# Side-chain requirements of a nanobody directed at an SsgA family regulator

Target, an SsgA family sporulation/cell division regulator: MHSTVQGHVVMNLVVSNELSFRIVVDLEYDPSDPYAVRFTFHLPGDAPVTWVFARELLLDGISRPTGEGDVHIHPVGGEELSDVCIVLHSPEGDALLRASAPPLIAFLTRADRLVPMGEELTGGELEAELADILKGCENAG

Starting nanobody: QLQLVESGGGLVQAGGSMRLSCAASRNIGYMYVGWHRQAPGKQRELVAKIRGDKIDYADSVKGRFTISRDNTKNTVYLQMNSLKVEDTAVYYCAARNPLSGKKYWGQGTQVTVSS

Computed backbone of the complex, before any changes:
Amino acid sequence: MHSTVQGHVVMNLVVSNELSFRIVVDLEYDPSDPYAVRFTFHLPGDAPVTWVFARELLLDGISRPTGEGDVHIHPVGGEELSDVCIVLHSPEGDALLRASAPPLIAFLTRADRLVPMGEELTGGELEAELADILKGCENAG
Amino acid sequence: QLQLVESGGGLVQAGGSMRLSCAASRNIGYMYVGWHRQAPGKQRELVAKIRGDKIDYADSVKGRFTISRDNTKNTVYLQMNSLKVEDTAVYYCAARNPLSGKKYWGQGTQVTVSS
């Protein structure tokens, strides 16, 4: 199974306390890069922008403040924590996004069904090792 | 594509004031915006920028220049007061996509401060 998991969410790009912009974000999980998720941000009048970061960071960030490198994620939305805030750091400034948590959780659930958390390395390496073993057995003829 | 067009430059006496405008061809409200300048024979330098709620100025213009923006008109302004001969330069409007880092430049407008 080499299918990808794809999702679509609308996020708010928060520019200031009084100004935000709704943007479409495509989500993708590809088992060939099993530790990562890809977010592609669609901006009016600009080329789409892709950020790649750890799947685990996204999962943890929905529940508690979590950061690795240029990506920091934390829950917001009062006591229900129904939203997440995603901060993307760059040398020339930060981008702040706010998203509803349920679509992200659904995306992660689908990704987990494809490649369970904690099993990212064993699936692909095991298949390659099995193929090598079988080739070795065939060469005995 | 984004076009940025500066206007309002020209000749002004030292001690005078001038207001530059930068019109964008589309919505730039999500972008970081700023003004840079380049004097003859010198490198382009930052004058002022707006990043969301944060505004930064070069030390040489603090207290004399004010950057602002009007997102309903997709326009960025630079109010320049107490102008000095050293402020003579071509002034460039800039906008930067905060997600990609891509930067767009205007063609520039000449400001000449006479003594």

The target site combined hydrophobic strand residues, including L13, V15, F21, F41, V49 and A95, with two acidic loops, L43 to D46 and S90 to G93. Numbering is sequential along each chain and follows no antibody scheme. All structures, and all gains, losses and unchanged outcomes, were computed rather than measured. Each variant carried substitutions in the binder and was compared with the template, the best design up to that point.

## 1. Y32->T

In CDR1, Y32 lay against target G93 and hydrogen-bonded to the backbone of target D94. Threonine was predicted to leave binding about the same, and the template was kept. T32 made no lasting contact and binder D53 lost target S16 and N17, but binder R51 gained a bond to the D94 backbone, perhaps compensating.

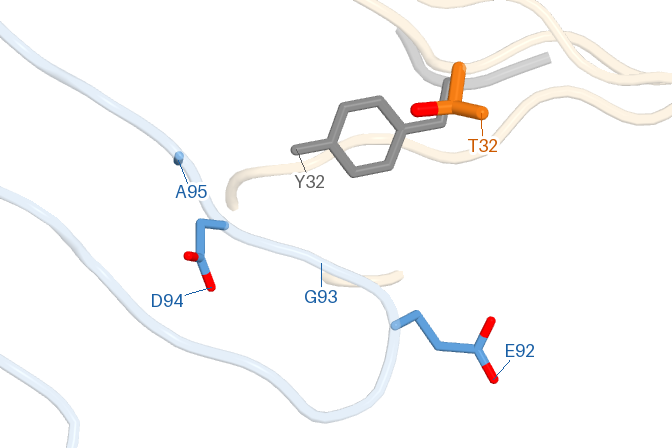
Y32->T beside target E92 to A95, with the old side chain gray, the new one orange and target residues blue. Throughout, dashed lines are the polar contacts of just the one model drawn; some don't hold up in repeat predictions, and the text doesn't count them.

## 2. Y30->I/G52->F

Binder Y30 covered target L13, F21 and L43 and hydrogen-bonded to D46, while G52 in CDR2 grazed target V15. The variant was predicted to bind far more weakly and was discarded. It could not be placed reliably on the target. Loss of the aromatic ring or crowding at position 52 could have been responsible.

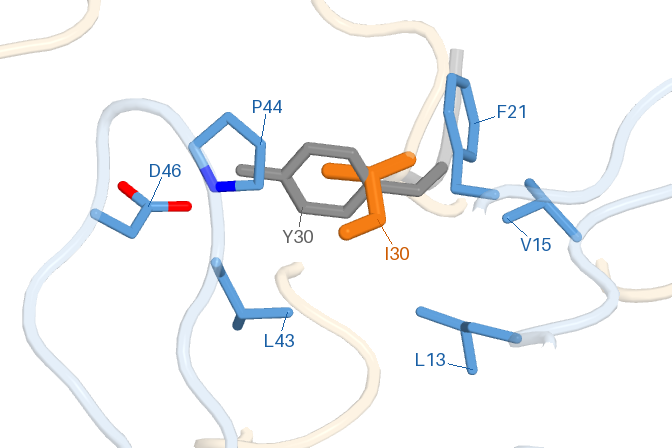
Y30->I among target L13, F21, L43 and D46.

## 3. N27->D

N27 in CDR1 only brushed target F21. Predicted binding was essentially unchanged, and the template stood. Aspartate made the same marginal contact, suggesting that this position was too peripheral for its charge to matter.

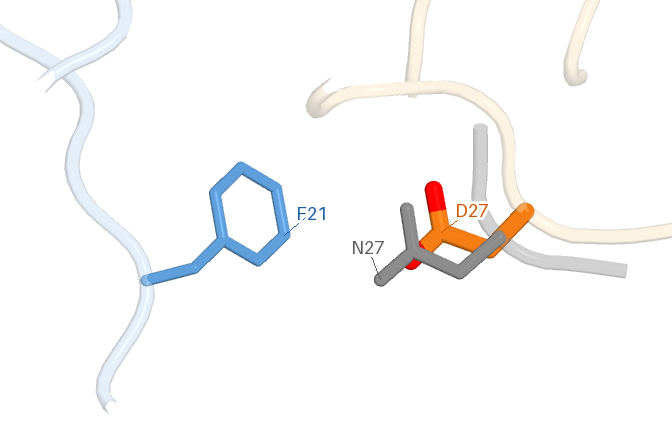
N27->D near target F21.

## 4. Y30->F/N97->E

Binder Y30 and the CDR3 residue N97 both hydrogen-bonded to target D46. The variant was predicted to bind about as tightly as the template and was not adopted. Both bonds disappeared, but F30 still covered target L13, F21 and L43, and E97 also reached L43. The ring at position 30 therefore seemed more important than its hydroxyl.

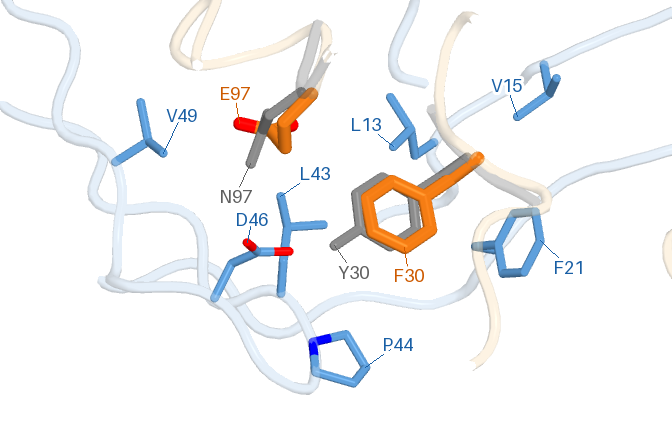
Y30->F/N97->E with target L13, F21, L43 and D46.

## 5. R51->Y/N97->Q

R51 in CDR2 made only glancing contact with target E92 and G93, and binder N97 bonded to target D46. Together the substitutions were predicted to strengthen binding, and the variant became the template.

Y51 rested on target V15 and Q97 on target L43. Binder Y32 added packing against target D94, while binder D53 lost target S16 and N17. Better coverage of hydrophobic surface may explain the gain, although this comparison did not separate the substitutions.

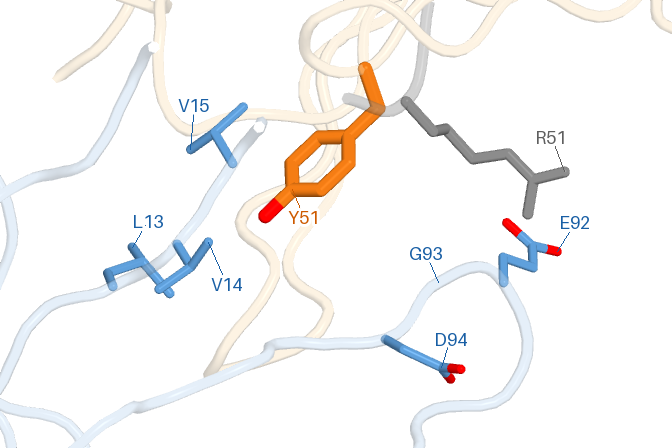
R51->Y with target V15, E92 and G93.

## 6. Y32->N

Binder Y32 now lay across target G93 and D94 and bonded to the D94 backbone. Asparagine had little effect on predicted binding, so tyrosine stayed. N32 had no persistent partner, and a salt bridge between binder K103 and target E92 was lost. As with threonine, the tyrosine's contacts appeared dispensable.

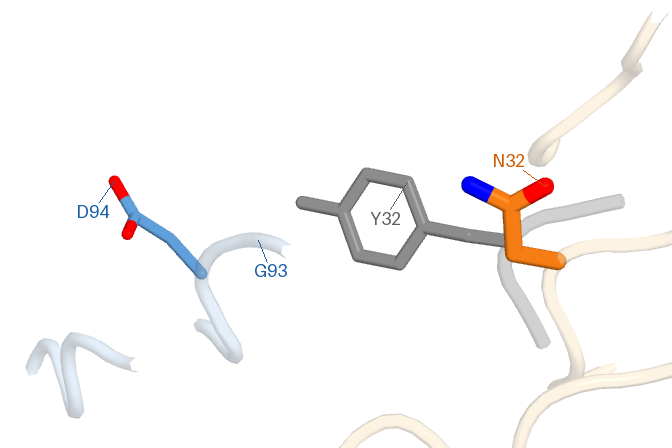
Y32->N beside target G93 and D94.

## 7. G29->F/L99->G

G29 in CDR1 skimmed target V15, L19 and F21. L99 in CDR3 sat among target F41, L43, V49 and A95, its backbone bonded to target W51. The pair was predicted to weaken binding greatly and was not retained. No dependable binding geometry emerged. Glycine probably left a hydrophobic hollow unfilled, though phenylalanine may also have been too bulky for position 29.

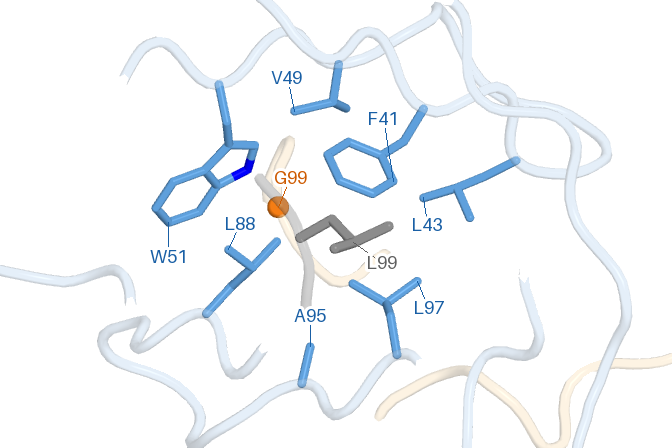
L99->G among target F41, L43, V49, W51 and A95.

## 8. Q97->N/K103->E

In CDR3, Q97 leaned on target L43 and K103 formed a salt bridge with target E92. This variant was predicted to bind more tightly and replaced the template.

The restored N97 regained its hydrogen bond to target D46, E103 had no stable contact, and binder L99 lost touch with target V49. The shorter amide may have suited D46 well enough to outweigh these losses, but neither substitution was tested alone on this template.

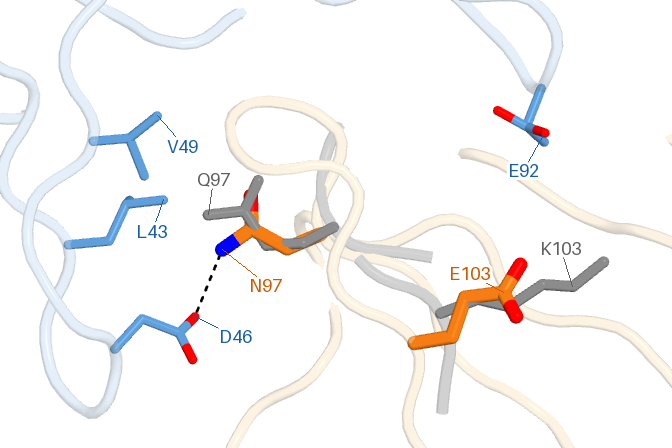
Q97->N/K103->E with target L43, D46, V49 and E92.

## 9. R96->G

R96 in CDR3 lay against target E92 and hydrogen-bonded to its backbone and to target S90. Removing the side chain was predicted to strengthen binding, and G96 was carried forward.

Glycine scarcely reached E92, but the backbone of binder P98 now bonded to S90, and binder E103 settled against E92. Extra room or flexibility plausibly let CDR3 fit this target loop better. A side chain can make several contacts and still hinder a more favorable arrangement.

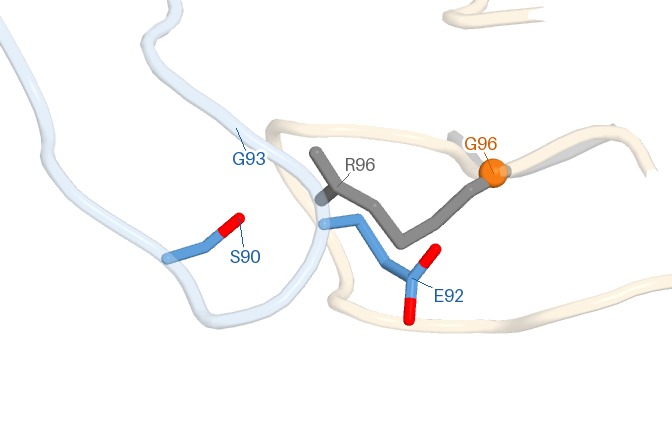
R96->G beside target S90, E92 and G93.

## 10. E103->K

Binder E103 touched target E92, bringing two negative charges together. With lysine restored, the nanobody was predicted to bind more tightly, and it became the template. K103 kept the packing and formed a salt bridge with E92, most likely turning repulsion into attraction. This hinted that variant 8 had benefited from N97, although binder R96 was still present then.

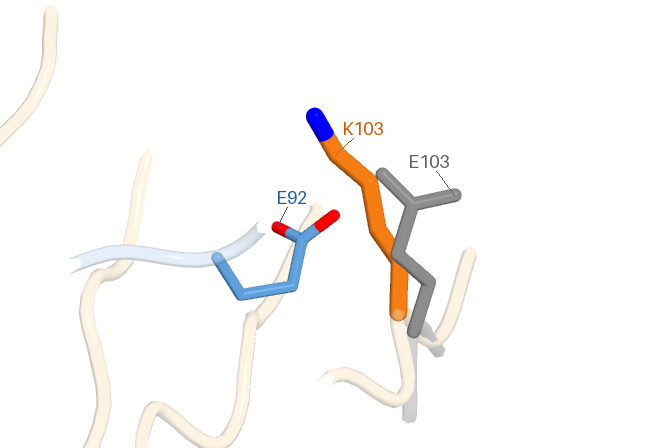
E103->K next to target E92.

## 11. P98->N

Binder P98 contacted target G93 and A95 and bonded through its backbone to S90. Asparagine was predicted to weaken binding, so proline remained.

N98 kept those contacts and added packing and a backbone-directed hydrogen bond at target D94. Binder R26 and Y30 gained bonds to the backbone of target P44, and binder K49 to that of target E92, while binder Y32 lost its G93 and D94 contacts. The added contacts did not explain the decline, which may reflect the loss of proline's rigidity.

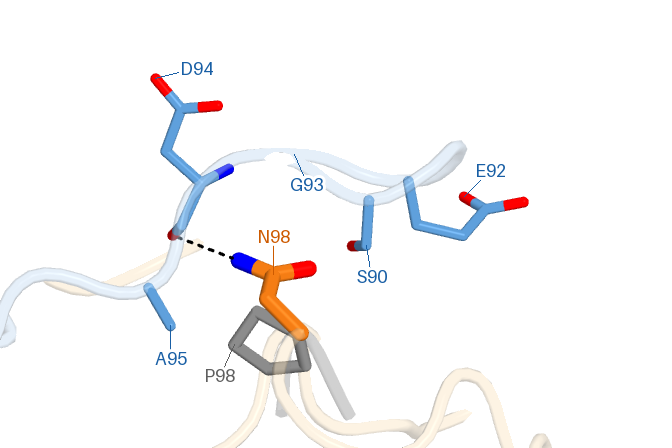
P98->N with target S90, G93, D94 and A95.

## 12. G29->S/P98->Y

Binder G29 lay at the edge of target V15, L19 and F21, while binder P98 met target S90, G93 and A95. The variant was predicted to bind more weakly and was set aside.

S29 remained marginal, and Y98 kept the S90 bond while spreading over target E92 to A95. Binder Y30 and K49 again gained bonds to the target backbone, but Y30 lost target L43 and binder Y32 lost target G93 and D94. The resemblance to variant 11 suggested that proline shaped the loop, though a cost from serine could not be excluded.

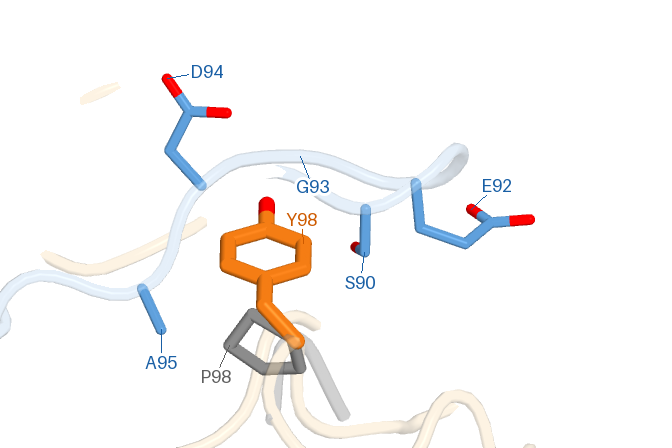
P98->Y with target S90 and E92 to A95.

## 13. D56->N

D56 in CDR2 had no regular contact with the target. The substitution was predicted to be neutral for binding, and the template was unchanged. N56 likewise found no partner, which probably explains the tolerance. Binder R26 lost its bond to the backbone of target G45 without evident cost.

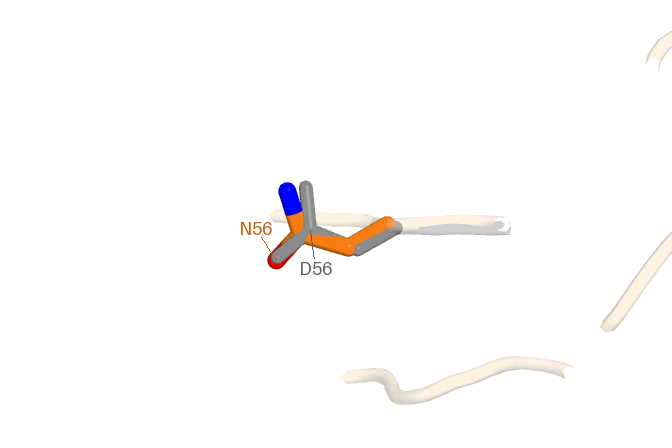
D56->N, with no target residue close enough to be drawn.

## 14. Y30->V/K103->N

Binder Y30 spanned target L13, F21 and L43 and bonded to D46, while binder K103 paired with target E92. These substitutions were predicted to weaken binding severely, and neither was kept.

V30 retained L13 and F21 but reached neither L43 nor D46. N103 still touched E92, with a hydrogen bond replacing the salt bridge, and binder R26 lost its bond to target G45. Reduced hydrophobic coverage and the missing charge may both have contributed.

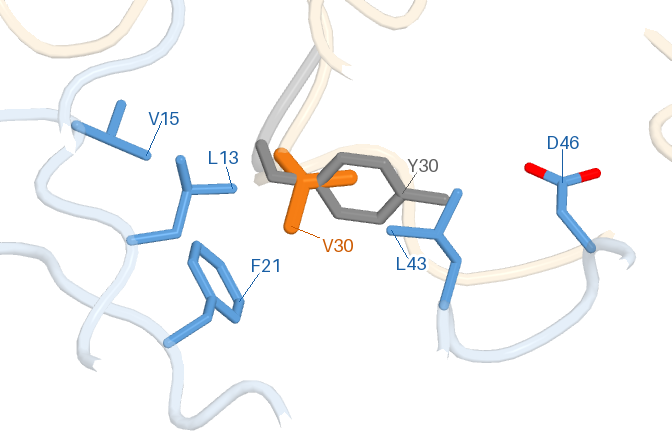
Y30->V among target L13, F21, L43 and D46.

## 15. D53->K/L99->H

D53 in CDR2 hardly met target S16 and N17. Binder L99 nestled against target F41, L43 and A95, with a backbone bond to W51. The variant was predicted to bind much more weakly and was dropped. Its position on the target was uncertain. Polar histidine probably suited the hydrophobic hollow poorly, consistent with variant 7, although L99 was never changed alone.

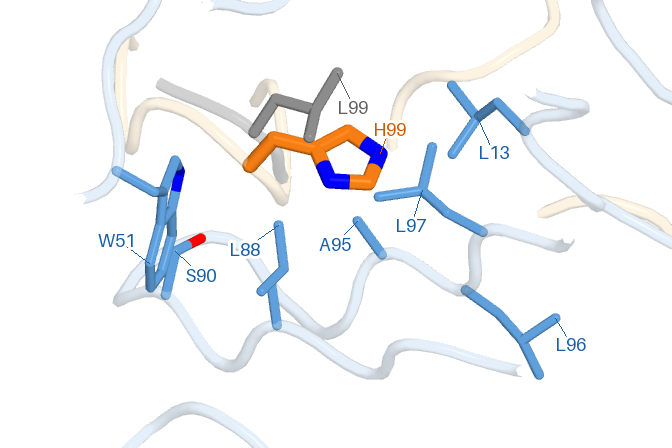
L99->H laid onto the template's pose, near target L13, W51, L88 and A95.

## 16. G101->N

G101 in CDR3 lightly touched target S90, P91 and E92. Asparagine was predicted to weaken binding, and glycine was retained. N101 pressed against P91, while binder P98 lost contact with target G93. The added side chain may have disturbed the close fit between the loops.

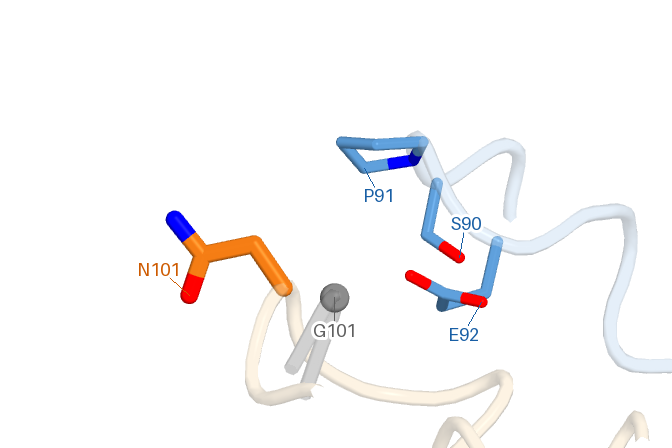
G101->N beside target S90, P91 and E92.

## 17. Y51->R/K103->R

Binder Y51 rested on target V15, and binder K103 formed its salt bridge with target E92. The variant was predicted to bind more weakly, leaving the template in place.

Both arginines preserved those contacts. Binder P98 gained contact with target D94, and binder Y32 lost its bond to that residue's backbone. These shifts explained little. Tyrosine may suit the nonpolar V15 better, in line with variant 5, but R103 could also have contributed.

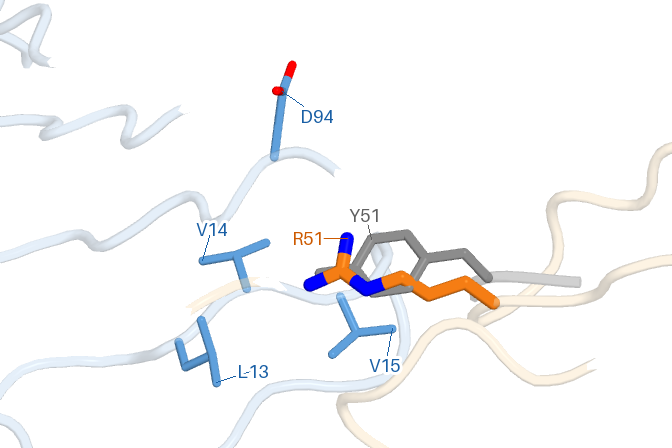
Y51->R with target L13, V14, V15 and D94.

## The final design and the preferences of the site

The best design overall was variant 10: QLQLVESGGGLVQAGGSMRLSCAASRNIGYMYVGWHRQAPGKQRELVAKIYGDKIDYADSVKGRFTISRDNTKNTVYLQMNSLKVEDTAVYYCAAGNPLSGKKYWGQGTQVTVSS

It differed from the start only by R51->Y/R96->G, since positions 97 and 103 had reverted. It was predicted to bind far more tightly than the starting nanobody, and its interface was modelled with confidence.

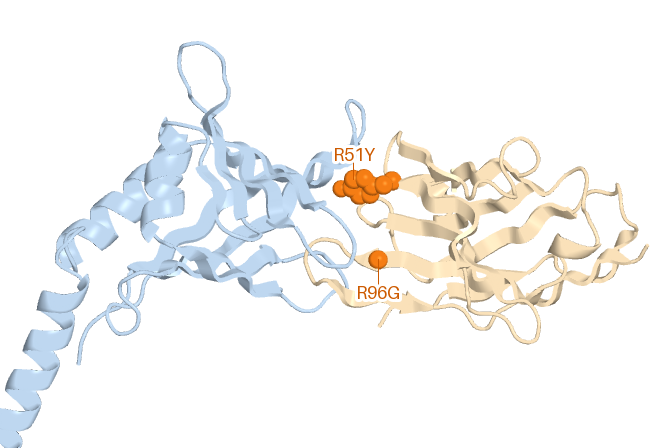
The final complex, with the target pale blue, the binder pale orange and the side chains that differ from the start as orange spheres.

On the target's hydrophobic strands, the predictions favored an aromatic ring at binder position 30 over target L13 and F21 and the adjoining L43, leucine at 99 against target F41, L43 and A95, and tyrosine at 51 on target V15. Support for these came from paired substitutions. At the acidic loops, they favored lysine over glutamate at binder position 103, opposite target E92. Binder N97 and R26 engaged target D46, although R26 was never varied.

CDR3 appeared to fit best with G96, P98 and G101, whereas binder positions 27, 32 and 56 tolerated the substitutions tried. The predictions argued against arginine at 96, replacing P98 and enlarging G101, even when contacts were added. The largest predicted losses came in paired variants with a branched aliphatic residue at 30, or with glycine or histidine at 99.